Target, profilin from Anura (frogs and toads): MSGWNGYVDSLTCDKVQEACICGYKGTPSVWACTAGGTFNNITASEISALVSDNREKLFVNGLTLAGMRCSVLRDEFAVADNQVMDLRTKNPNGPTFNISICKTEQALVIVMGKAEVHGGCLNKKVFDMGKYLRCSGY

Starting design, a 68-residue minibinder: QLSPEEREEVERLRRMLRALRPFLKDNGYSLEEAQRIFEKMREEFAGNPAFLEVYLEEYRKLIEEFRQ

Backbone model:
Amino acid sequence: MSGWNGYVDSLTCDKVQEACICGYKGTPSVWACTAGGTFNNITASEISALVSDNREKLFVNGLTLAGMRCSVLRDEFAVADNQVMDLRTKNPNGPTFNISICKTEQALVIVMGKAEVHGGCLNKKVFDMGKYLRCSGY
Amino acid sequence: QLSPEEREEVERLRRMLRALRPFLKDNGYSLEEAQRIFEKMREEFAGNPAFLEVYLEEYRKLIEEFRQ
């Protein structure tokens, strides 16, 4: 899918270790992701879970991204003009990372912060991207 | 004349650049950094002259907005 690598670059910064853009309609897939990162391995099943109807199940059971176990911290996908979800990776033997995801009509925008990066920073970044994508008609 | 498929792709690029421009300004990018990101977008659409016109218009707006 053309054009999304520039978007991934715009999201990857000193506070963001990995970003990706996914399509969730039809057959879900990763459209672009940070080179050398893990998000290229996100599966169609994992993307479908992110947009699934049973939101409470996500809180109870958690989810995976590229096989990484995550807990759901906050889910505002159903909140008009927000549509952001916050996660944290689970790792009993090492660092954990915050993840924020926005949902637009066509796409999910996912960012994972570096160690010790606060979730609020990531949340705002994907909120802004989602806002501008929706305003442009994406 | 552009085919219907080509018109859809040109509009897609326009929407993507229109969203990206204010995102870069609001998220603390320098003009130089924003220009590099726009050039990467151009490279992904390279080889299609119909996209060049849309790209240049949005690039001009990028420059103008960052200089304000």

The site on profilin combined its N-terminal segment and first helix, roughly M1 to S10, with its C-terminal helix and tail, including D128, M129, Y132, L133, S136 and Y138. Every structure and outcome described here came from a computational prediction, and none was measured in the lab.

The binder had three helices. Helix 1 placed M16 against target G3, W4, Y7 and Y138, L20 against target Y7, and F23 between the two target helices. Helix 2 faced the target's N-terminal region with I37, K40, M41, E44 and F45. Each design was made from, and compared with, the best one so far, called the parent sequence. All replacements were in the binder.

The first design combined P22V, Y29L and K40T, and computed binding went down sharply. V22 rested against target Y132 as the proline had, but L29 lost the tyrosine's hydrogen bond to the backbone of target S10, along with its packing there. K40 had lain along target N5, G6 and D9 and formed a salt bridge with D9, whereas the short, neutral threonine offered D9 only a hydrogen bond. The losses at positions 29 and 40 were plausible causes, though they could not be separated.

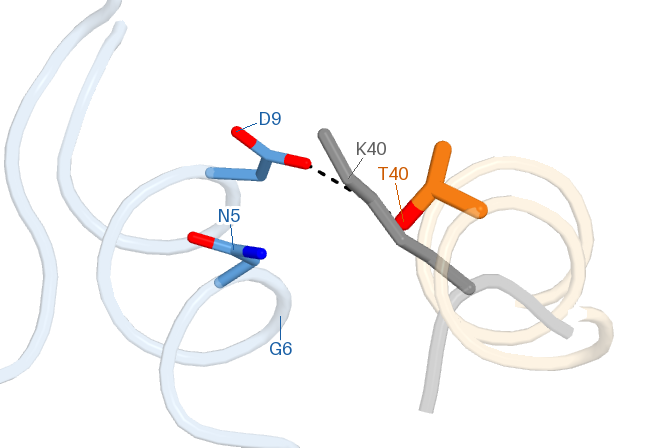
K40T with target N5, G6 and D9, showing the old side chain in gray, the new one in orange and the target residues in blue. Each close-up shows one of several predicted models, with close polar atoms joined by dashes; some don't hold up in repeat predictions, and the text doesn't count them.

A19G with Y55W was strongly disfavored by the calculation. Removing the alanine's methyl group ended its packing against target Y132 and L133, and G19 made a backbone hydrogen bond to target S136 instead. Position 55, in helix 3, had no lasting target contact as either residue. Glycine may have loosened helix 1 in this context, or the larger tryptophan may have disturbed the binder's fold.

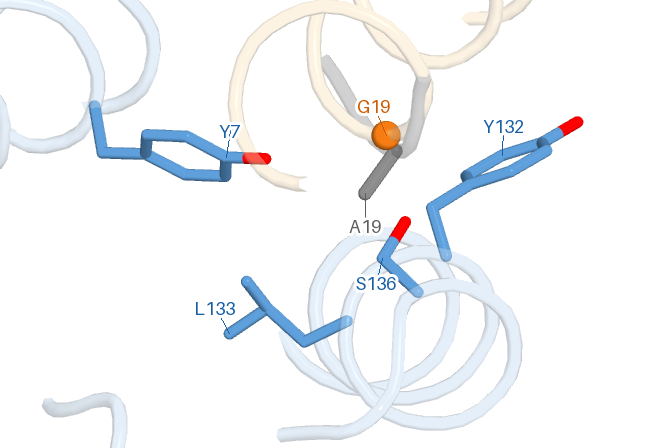
A19G with target Y7, Y132, L133 and S136.

For E44K alone, the predicted effect was large and negative. E44 had hydrogen-bonded to the backbone of target G3, W4, N5 and G6, while the lysine only grazed target S2 and N5. The first turn of a helix exposes backbone NH groups and carries a partial positive charge, which suits a carboxylate. The glutamate probably capped the target's first helix, a job lysine cannot do.

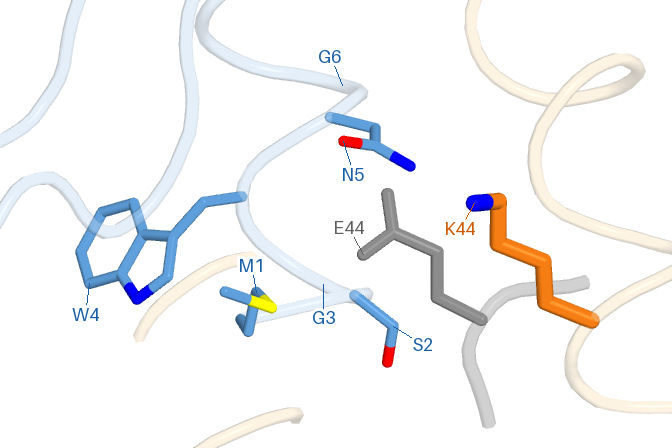
E44K beside target residues M1 through G6.

With M16L and P22G, computed binding went up, and this design became the parent sequence. L16 kept the methionine's contacts with target G3, W4, Y7 and Y138, while G22 traded proline's packing against target Y132 for a backbone hydrogen bond to it. Binder L20 and I37 also settled against target G6. Leucine may have filled the same hydrophobic space with less flexibility, or removing proline may have relaxed helix 1, but neither replacement was tested alone.

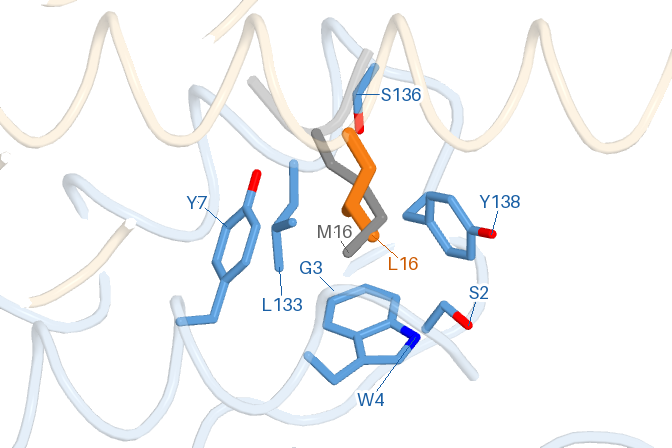
M16L among target G3, W4, Y7, L133 and Y138.

The pair L20F and K40E was predicted to destabilize the complex. F20 retained the leucine's contacts with target G6 and Y7 and also reached S10, so no loss was evident there. At position 40, however, the salt bridge to target D9 gave way to two negative charges close together. That repulsion was the likelier explanation, although the larger ring could have contributed.

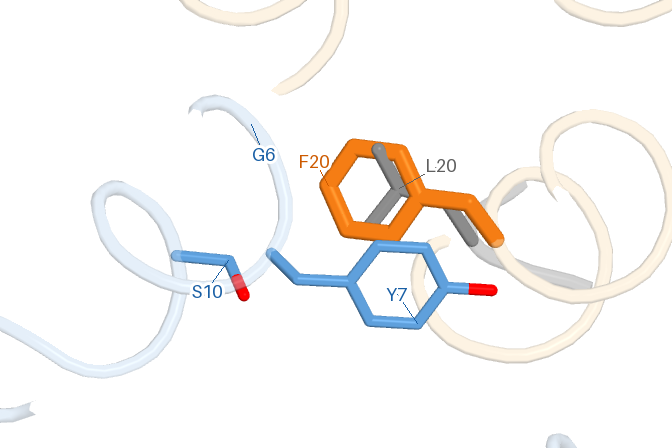
L20F with target G6, Y7 and S10.

F23I sent computed binding far down. In the parent sequence, the phenylalanine touched target S10 on one helix and D128, M129 and Y132 on the other. With isoleucine, the binder could not be placed reliably, so there were no new contacts to read. A shorter, β-branched side chain presumably could not span that gap as the flat ring had, despite being hydrophobic too.

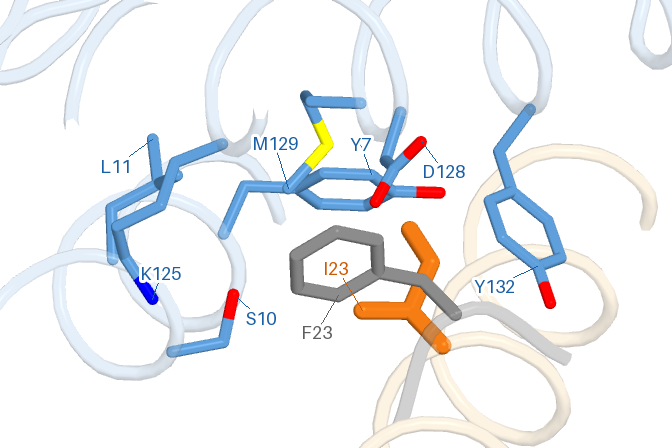
F23I amid target Y7, S10, D128, M129 and Y132.

L16Q and F23H together had a strongly negative predicted effect. The calculation again found no trustworthy arrangement of the two proteins. Both replacements put polar groups where nonpolar side chains had sat, one against target W4, Y7 and Y138 and the other against target M129 and Y132. Burying polar atoms without partners is costly, which may have mattered at either position.

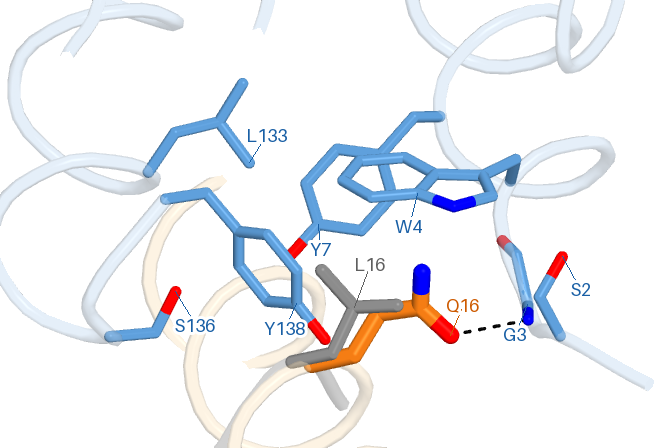
L16Q with target G3, W4, Y7 and Y138.

The design carrying M41K and E44T was heavily disfavored by the calculation, and its binding geometry was left uncertain. In the parent sequence, M41 covered target G3 and G6, and E44 hydrogen-bonded to target N5 and the G3 backbone. Lysine brought a charge to a close-packing position, while threonine lacked both the reach and the charge of glutamate. The result was consistent with E44K, without showing which replacement cost more.

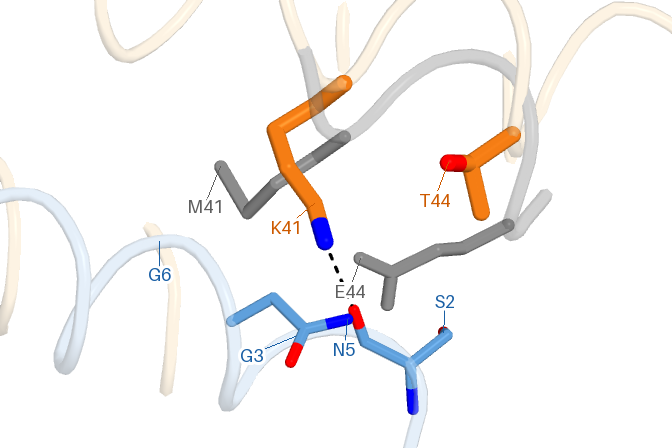
M41K and E44T with target S2, G3, N5 and G6.

When A19G was paired with D26P, computed binding went down. A19 and D26 had both leaned on target Y132, and D26 had also hydrogen-bonded to it, but their replacements made only glancing contact. Proline may also have distorted the end of helix 1. New hydrogen bonds from binder E9 and R12 to target S2 apparently did not compensate.

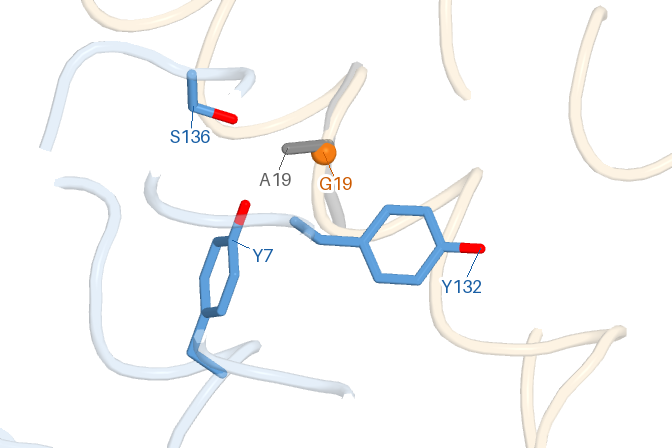
A19G near target Y7, Y132 and S136.

R15Y with L20Y was predicted to destabilize the complex severely. R15 had rested on target S136 and hydrogen-bonded to its backbone, and L20 had sat against target G6 and Y7. No dependable model of the new complex emerged, so the tyrosines' contacts were unknown. A bulky ring tipped with a hydroxyl may have fitted poorly so close to the target's first helix at position 20, though losing the arginine could also have mattered.

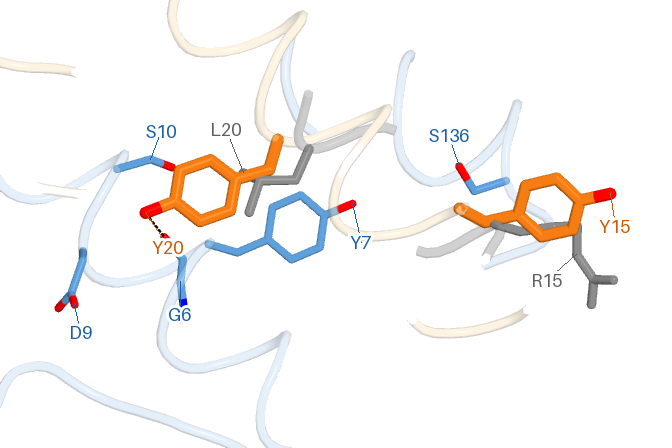
L20Y and R15Y with target G6, Y7, D9, S10 and S136.

A19G, Y29F and S30T were jointly predicted to stabilize the complex, and all three entered the parent sequence. G19 only brushed target Y7, Y132 and S136. In the loop, F29 stayed against target S10 without the tyrosine's hydrogen bond, and position 30 had no persistent target contact before or after. A backbone hydrogen bond appeared from binder R15 to target S136, while the one from binder G22 to target Y132 disappeared. These contacts did not explain the gain, and since A19G had also appeared in disfavored designs, its own effect remained unknown.

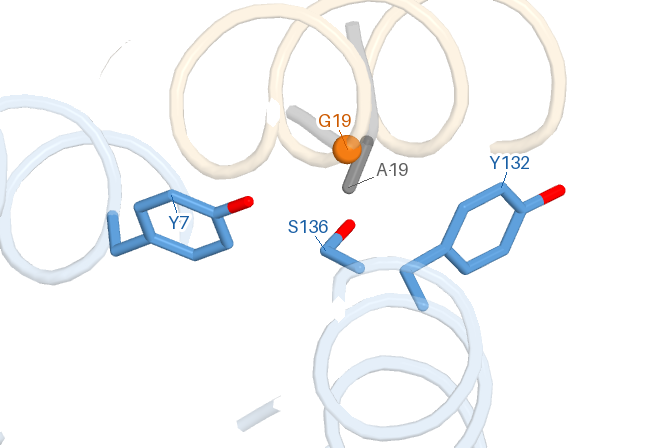
A19G alongside target Y7, Y132 and S136.

F51L on its own had a positive predicted effect and was carried into the parent sequence. The phenylalanine, in helix 3, had made no sustained contact with the target, and the leucine only skimmed target M1. Elsewhere, binder R12 gained hydrogen bonds to target Y138 and the S2 backbone and packed against Y138, while binder M41 lost contact with target G3. The benefit was probably indirect, with the smaller side chain perhaps letting the helices settle so that R12 lay better between the target's two ends.

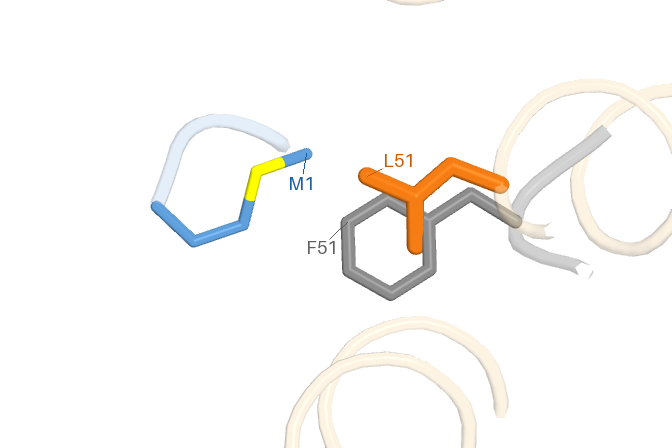
F51L with target M1.

Computed binding went down with R12P and Y55W. The arginine had touched target M1 and Y138 and hydrogen-bonded to both S2 and Y138, whereas proline managed only a backbone hydrogen bond to Y138. Proline has no side-chain donors and tends to bend a helix, which made it a reasonable suspect. W55 again stayed clear of the target, but an effect on the binder's fold could not be excluded.

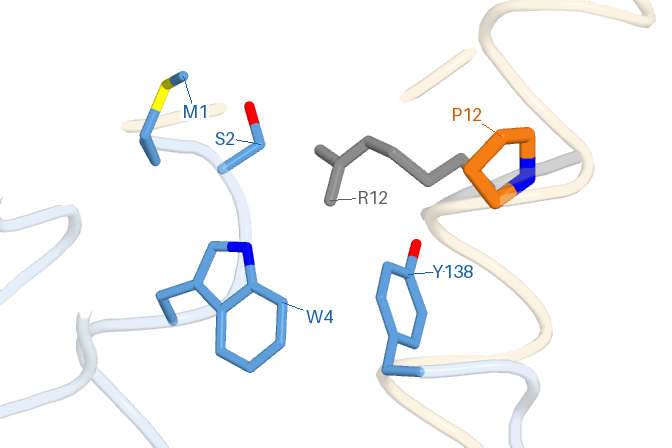
R12P with target M1, S2, W4 and Y138.

The combination of L16W and F45Y was strongly disfavored by the calculation, which could not settle on a credible placement. L16 had nestled among target G3, W4, Y7 and Y138, while F45 had made only marginal contact with target G3. Tryptophan was plausibly too large for a space that had accepted methionine and leucine, although the added hydroxyl at position 45 was not tested separately.

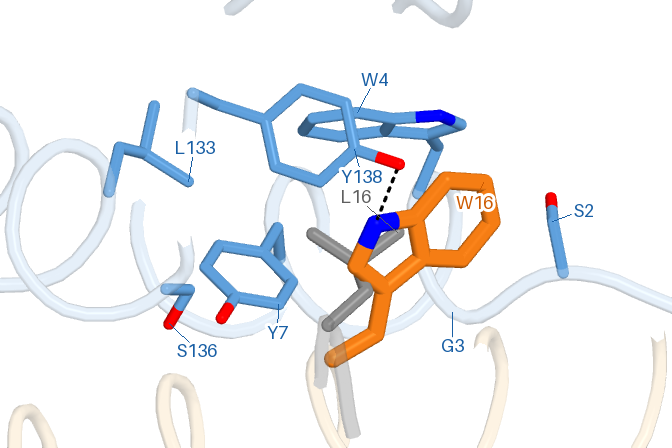
L16W among target G3, W4, Y7, L133 and Y138.

For the single replacement M41L, the predicted effect was negative. The methionine had lain against target G6, and the leucine touched G3 and N5 as well. At the same time, binder R12 lost its hydrogen bond to the target S2 backbone and its side-chain hold on Y138, making a backbone hydrogen bond to Y138 instead. The branched leucine may have shifted the binder on the target's first helix, so that extra local contact came at a price elsewhere.

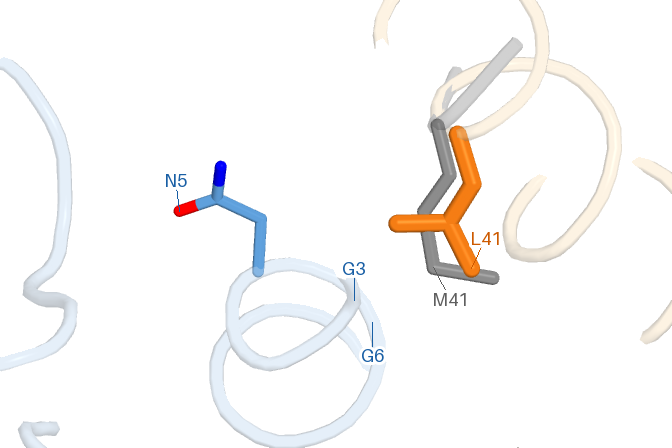
M41L with target G3, N5 and G6.

K61L left computed binding essentially unchanged, and the parent sequence kept its lysine. Neither residue made a lasting target contact from this position in helix 3. Exchanging a charge for a hydrophobic group presumably mattered little because it happened away from the interface.

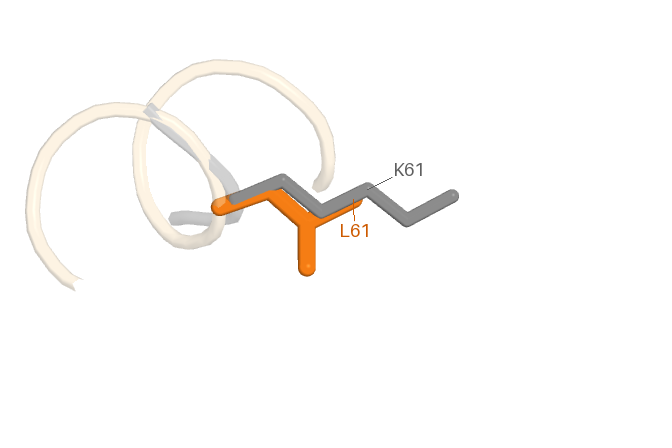
K61L, with no target residue near enough to be drawn.

E44W and F45V drove computed binding steeply down. The tryptophan lay against target S2 and N5 but lacked the glutamate's hydrogen bonds to N5 and the G3 backbone, and V45 lost the phenylalanine's light touch on target G3. Binder R12 also gave up its side-chain interactions with target S2 and Y138. Loss of the helix cap was a likely cause, in line with the other replacements of E44, though the valine may have added to it.

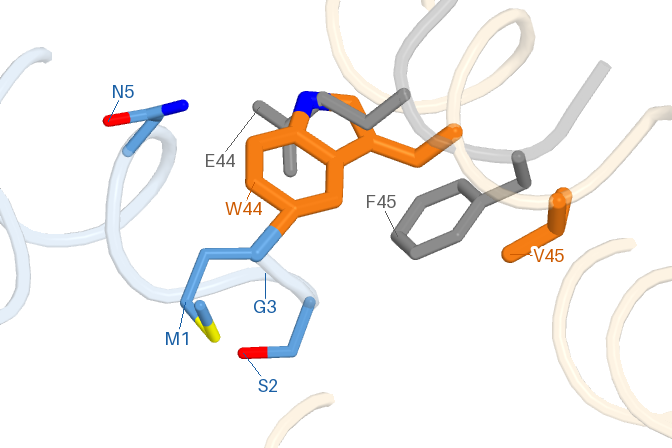
E44W and F45V with target M1, S2, G3 and N5.

The best design overall carried M16L, A19G, P22G, Y29F, S30T and F51L. Its computed binding was far above that of the starting design, and its interface was predicted with confidence.

Final design: QLSPEEREEVERLRRLLRGLRGFLKDNGFTLEEAQRIFEKMREEFAGNPALLEVYLEEYRKLIEEFRQ

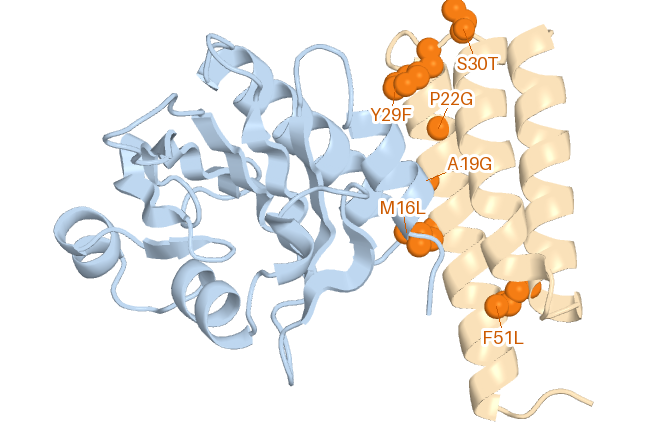
The whole final complex, with the target in pale blue, the binder in pale orange and the side chains that differ from the start as orange spheres.

Taken together, the predictions favored a binder with a closely fitted hydrophobic face on helix 1: leucine at position 16 against target W4, Y7 and Y138, leucine at 20 against target G6 and Y7, and phenylalanine at 23 bridging the two target helices. Beside that face, they favored keeping unbranched methionine at 41 over target G6, with binder I37 and an aromatic ring at 29 against target S10. Leucine was preferred to phenylalanine at 51, just outside the interface.

Around the edge, the favored designs kept glutamate at 44 at the start of the target's first helix, lysine at 40 opposite target D9, arginine at 12 near target S2 and Y138, arginine at 15 by target S136, and aspartate at 26 against target Y132. The clearest things to avoid, each disfavored on its own, were lysine at 44, isoleucine at 23 and leucine at 41. Designs with several replacements also argued, less directly, against neutral residues at 44, polar or very large ones at 16, larger rings at 20, loss of the positive charge at 40, and proline at 12 or 26.